Nanobody design against a Halomonas phage tail assembly protein

The target was a phage tail assembly protein from Halomonas: MDEHGTPEYLTYSGDGHCDIELDRMVTLASGVEVGALRMREPTVEDQVRHDEAKGSEAAKEIATMAHLCEMSPDDIKRLPLKSYKRLQEAYQGFLL

The starting nanobody, numbered sequentially along its chain, was: EVQLVESGGGLVQAGGSLRLSCVASGIDVSKTQLAWYRQPPGNERDWVATIFRKKIFYADSVKGRFTVSRDNAKNTLYLQMNSLEPEDTATYYCWDYTDKIWGQGTLVTVSS

The two are predicted to dock like this:
């Protein structure tokens, strides 16, 4: 945690993004290796898209995370759960 | 416009060392997820190492032999390659994950 209560692996920028450091490298479906992900700030349109989507709450959340990180839902599903929890924390940080 | 320009490749004997440079423009290397990849002749591109802020990750095949560093004043990423082996022969590329930009590559040939 830094002095503001933000985990050290999250960095919010002034341009409306959060960089999320991972604890290990992750291979995306494209074959690209990543050690950090980038999430844009959710908008009302993103919330409407989520609310209108079909499927389980888990499937809808995964689709939302994929959209915000410019990843596929399959890429999100392949993440270690520890990495996925960091995405959830990043999302919550935008809502404060 | 984002550009990455690699240099420092060449011919070296097994056991030798080389330092590769990747000079960046249009981004800040201290805040960007950058990586080294290599493509051996006739093979697929392989991941070598990734740096983002304070974290550096290495492929198992190069761990302990290769070191990534950067010089923020020169906006340059380095790859120090020690104890080179013939299987390290490849074209080495710098990669910017955010902008999806590759450099043009620099050829490293390790002779036995």

All structures and outcomes described here were computed predictions, and none was measured.

The first step changed the binder's W to V at position 95, in CDR3. Carrying this mutation, the binder was predicted to attach far less firmly than the starting design. W95 had only grazed target V32, yet with valine there the complex could not be modelled with confidence. So light a contact did not explain the loss, though the large ring may have supported the binder's own loop.

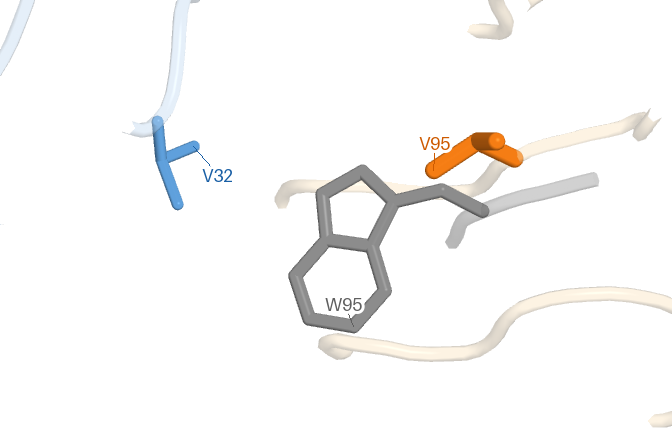
W to V at position 95 beside target V32, with the old side chain in gray, the new one in orange and the target's residues in blue. The close-ups each come from a single predicted structure, whose polar contacts are dashed; the text counts only contacts that most of the models share.

The next step, again from the starting design, was T to E at position 98 in CDR3. The prediction was that this weakened binding, and it was dropped. Threonine had rested against target R38; glutamate kept that contact and added a salt bridge, while binder Q33 and F57 gained contacts with target V34 and G35, respectively. These apparent gains left the poorer result unexplained.

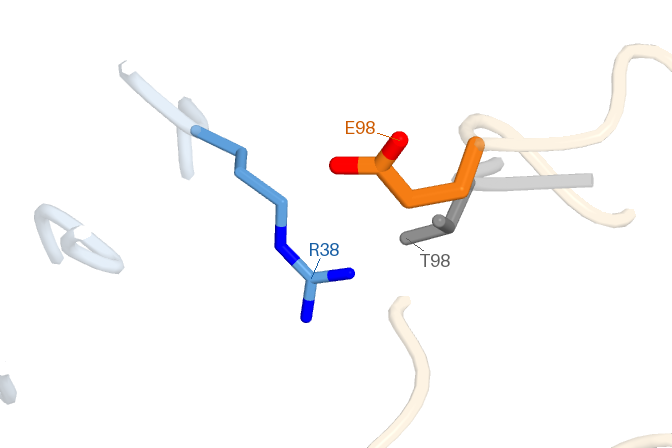
T to E at position 98, shown with target R38.

In CDR2, a step changed R to K at position 53. This form of the binder was expected to grip the target far less tightly. Arginine had lain against target T11 and formed a salt bridge with target D19, whereas the lysine variant had no reliable placement. Positive charge alone was apparently insufficient, perhaps because lysine lacks arginine's reach and its flat, hydrogen-bonding head.

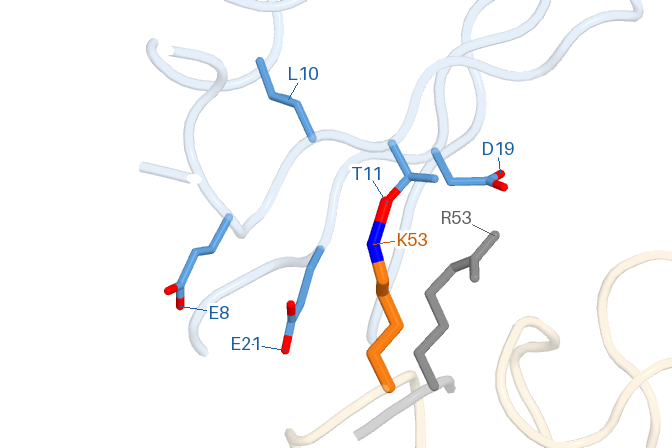
R to K at position 53, with target E8, L10, T11, D19 and E21.

Nearby in CDR2 came K to R at position 55. Predicted recognition of the target improved, and this variant became the running best. Lysine had only brushed target E21, L22 and D23. Arginine settled against E21, formed a salt bridge with it and donated a hydrogen bond to the backbone of L22. Engaging an acid and a backbone carbonyl together probably outweighed its new proximity to the like charge of target R86.

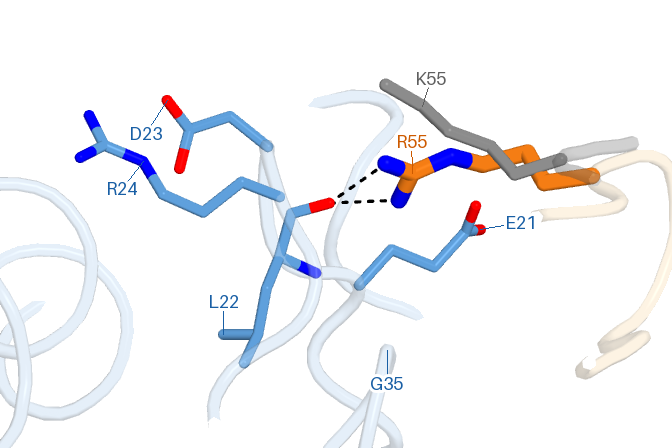
K to R at position 55, with target E21, L22, D23, R24 and G35.

With R55 carried forward, the next mutation was Q to K at position 33 in CDR1. Carrying it, the binder was modelled as attaching far less firmly. Glutamine had hydrogen-bonded to the backbone of target G35 and A36 and leaned on A36; with lysine, no dependable complex emerged. An amide can both donate and accept hydrogen bonds, and a longer, charged side chain that only donates was probably a poor substitute.

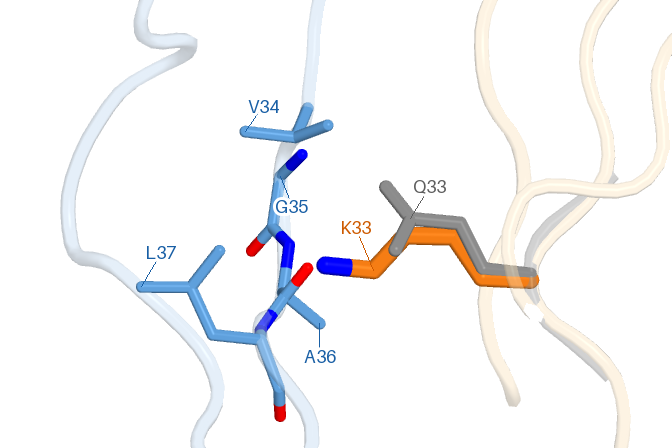
Q to K at position 33, laid onto the earlier design's pose, with target V34, G35, A36 and L37.

Another step changed F to Y at position 52 in CDR2. The calculation suggested that this greatly weakened binding. The phenylalanine ring had sat against target D19, E21 and A36, and the tyrosine variant could not be placed with any certainty. Since the two differ only by a hydroxyl, the site may have lacked either room or a suitable partner for that group.

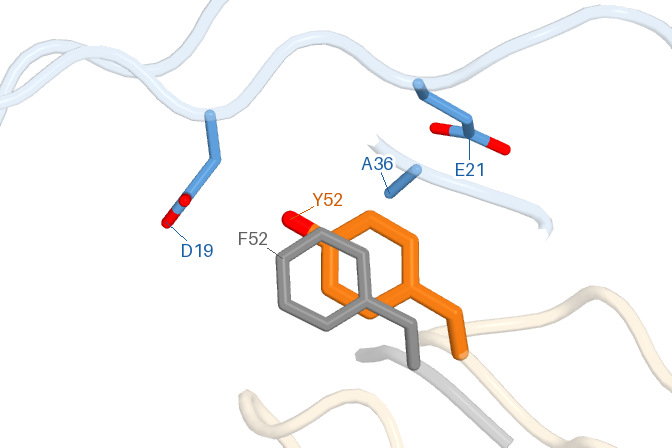
F to Y at position 52, with target D19, E21 and A36.

The following step made the mutation Q to N at position 33. The asparagine form was predicted to hold the target far less tightly than the running best, and its binding arrangement was uncertain. Asparagine kept the amide but was one carbon shorter, which suggested that glutamine's hydrogen bonds to the backbone of target G35 and A36 depended on reach as well as chemistry.

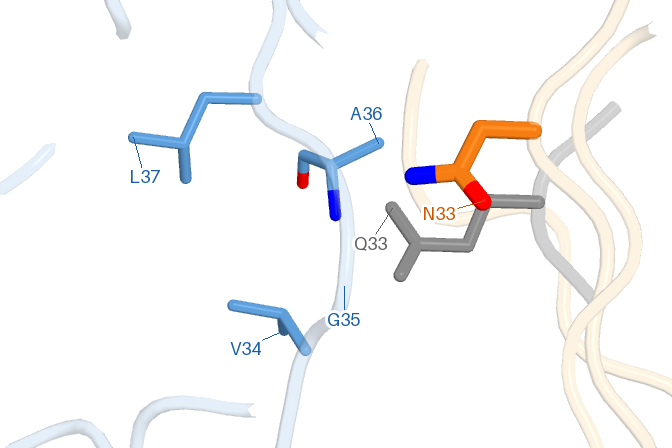
Q to N at position 33, beside target V34 through L37.

In CDR3, a step changed Y to S at position 97. In this variant, computed recognition was far poorer than in the running best. Tyrosine had covered the hydrophobic side chains of target L28 and V34, and serine yielded no trustworthy model of the complex. A small polar residue would presumably have left much of that patch uncovered.

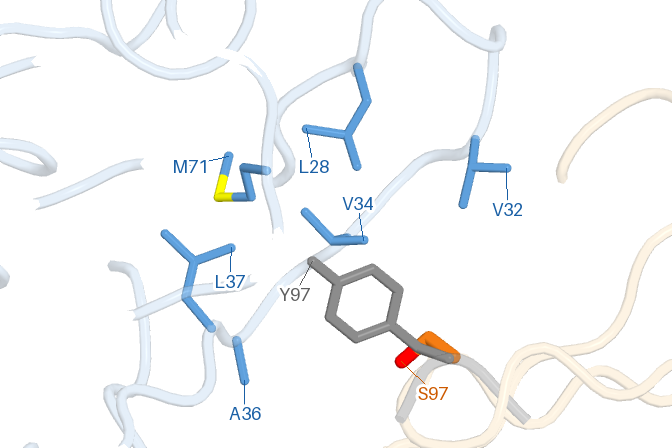
Y to S at position 97, with target residues including L28, V32 and V34.

Next came Y to L at position 97. With leucine, the binder was expected to attach far less firmly, and it found no convincing position on the target. Leucine was hydrophobic, like the target's L28 and V34 that tyrosine had touched, so hydrophobicity alone seemed not to replace the longer, flat side chain.

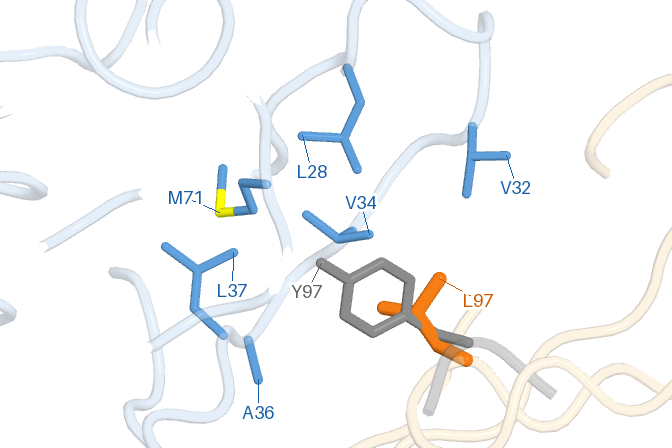
Y to L at position 97, near target L28, V32, V34 and M71.

The step after that was Y to I at position 97. The forecast was that this sharply weakened binding. No well-defined interface remained to compare with tyrosine's contacts on target L28 and V34. Isoleucine branches close to the backbone, and it plausibly put its bulk in a different place from the ring.

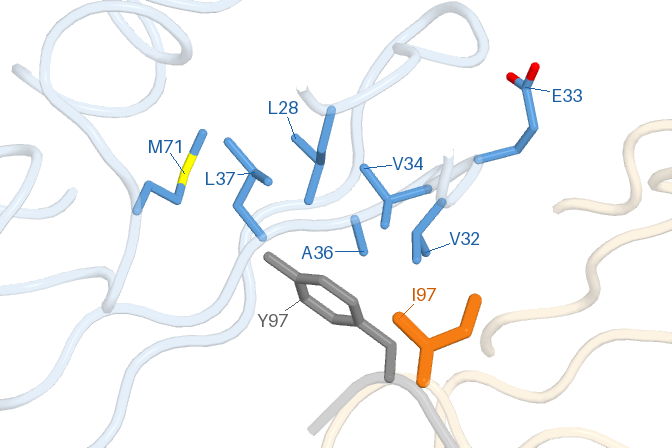
Y to I at position 97, with target residues including L28, V32, E33 and V34.

A further step changed Y to F at position 97. The phenylalanine form gripped the target far less tightly in the prediction, with no secure placement. It retained the ring that had met target L28 and V34 and lacked only the hydroxyl. Together, the mutations here suggested that the whole tyrosine mattered, although its contacts with the target revealed no specific job for the hydroxyl.

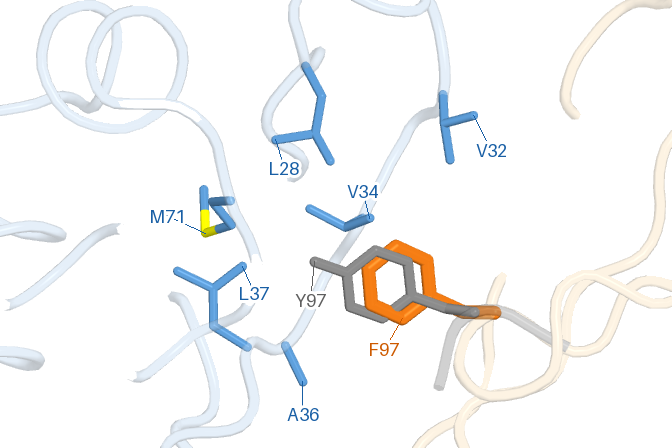
Y to F at position 97, with target L28, V32, V34, A36, L37 and M71.

In CDR2, the next mutation was T to Y at position 50. Carrying tyrosine there, the binder was predicted to attach far less firmly. Threonine had touched target M25, as had binder W47 and F57, and the variant gave no credible bound structure. A large ring may have overcrowded this group of side chains around the methionine.

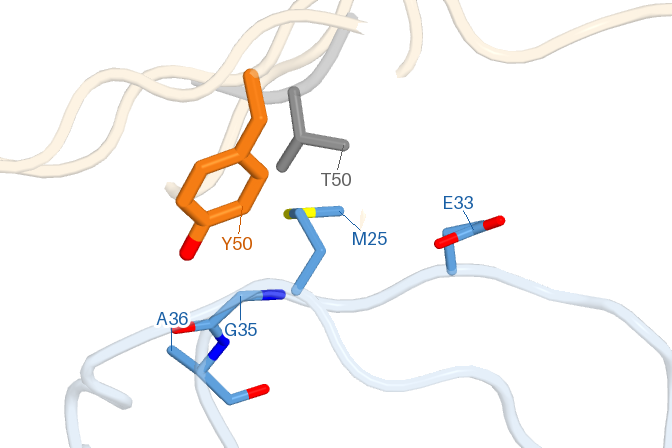
T to Y at position 50, with target M25, E33, G35 and A36.

Back in CDR1, a step changed Q to Y at position 33. The modelling indicated that this weakened binding by a wide margin and left the binder's position unresolved. Tyrosine can form hydrogen bonds, but its rigid ring probably could not present a polar group where glutamine had met the backbone of target G35 and A36.

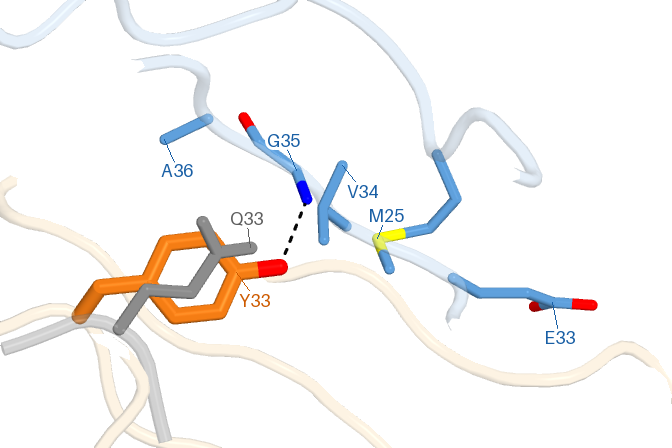
Q to Y at position 33, with target M25 and E33 through A36.

The next step was T to D at position 98. The aspartate form was predicted to grip the target more tightly and became the running best, carrying both R55 and D98. Aspartate preserved threonine's contact with target R38 and added a salt bridge to it, although it also lay near the like charge of target D19. Elsewhere, binder Y97 gained contact with target V32, and binder R55 was no longer close to target R86.

Glutamate had also bridged to target R38 and fared worse, so the salt bridge alone was an unlikely explanation. The shorter side chain may have fitted better, or the shifts elsewhere may have helped. The comparison was imperfect, since glutamate had been tried before the binder carried R55.

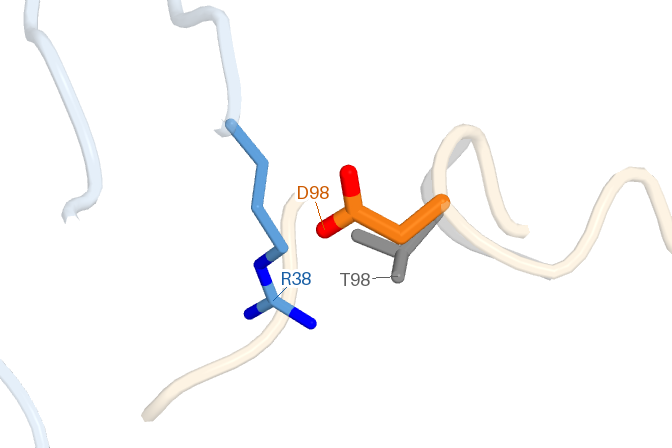
T to D at position 98, shown with target R38.

On that background, a step changed Q to E at position 33. In this variant, predicted recognition was far poorer than in the running best, and no reliable complex was obtained. Glutamate nearly matched glutamine in shape, but it brought a negative charge and lacked the amide's hydrogen-bond donor. This suggested that the backbone of target G35 and A36 needed a neutral, donating partner of glutamine's length.

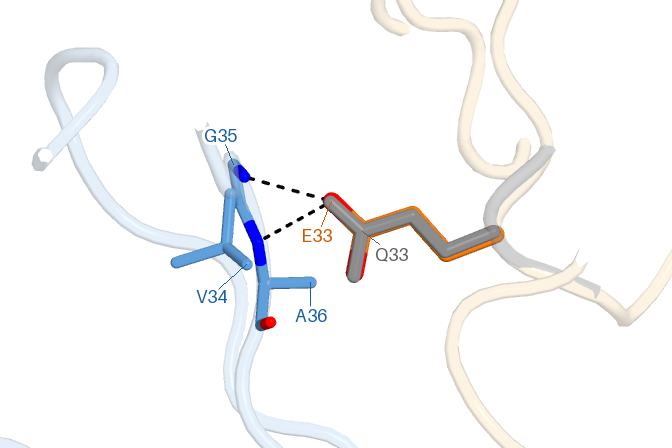
Q to E at position 33, with target V34, G35 and A36.

Another step changed D to F at position 98. Carrying phenylalanine, the binder was expected to attach more firmly, and the mutation was kept. The salt bridge to target R38 disappeared, but so did the close approach of like charges at target D19. The ring lay across target D19, A36, L37 and R38, and binder K31 gained a backbone hydrogen bond to R38. Broader packing and relief from repulsion probably counted for more than the lost charge pair.

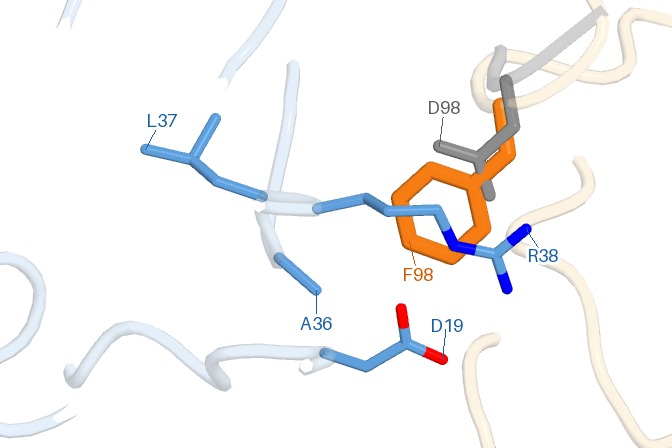
D to F at position 98, with target D19, A36, L37 and R38.

The best design overall combined K to R at position 55 with T to F at position 98. Its interface was modelled with confidence, and it was predicted to bind far better than the starting nanobody.

Its sequence was: EVQLVESGGGLVQAGGSLRLSCVASGIDVSKTQLAWYRQPPGNERDWVATIFRKRIFYADSVKGRFTVSRDNAKNTLYLQMNSLEPEDTATYYCWDYFDKIWGQGTLVTVSS

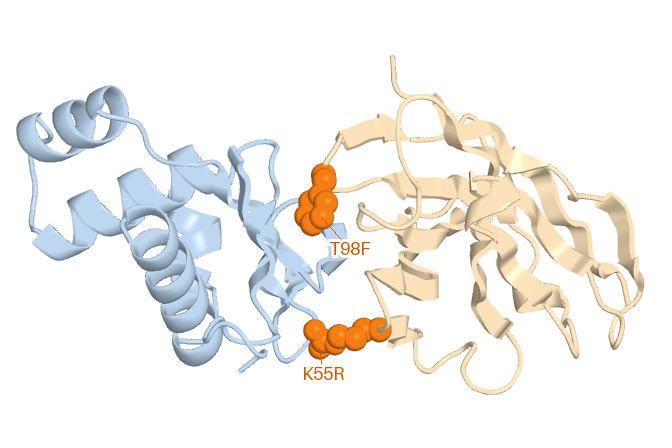
The whole final complex, with the target in pale blue, the binder in pale orange and the side chains that differ from the start as orange spheres.

The predictions favored a binder that met the target's backbone with hydrogen bonds and covered the hydrophobic side chains nearby. Binder Q33 supplied an amide of suitable length for target G35 and A36, while binder Y37, which was never varied, bonded to the backbone of target E33. Binder Y97 covered target L28, V32 and V34, with binder W95 also on V32. Target M25 was met by the binder's small T50 alongside W47 and F57.

Around the target's acidic D19 and E21, the predictions favored phenylalanine at binder position 52 and arginine over lysine at 53 and 55. Both arginines formed salt bridges with target E21 in the final model, R53 having started on target D19. At binder position 98, a broad aromatic contact was preferred to either acid paired with target R38.

The changes to avoid, on these predictions, were altering the length, charge or bulk of binder Q33, shrinking W95, putting a large ring at position 50 and replacing Y97 with a smaller residue. Even one hydroxyl mattered, since adding it at position 52 or removing it at position 97 brought a large predicted loss of binding.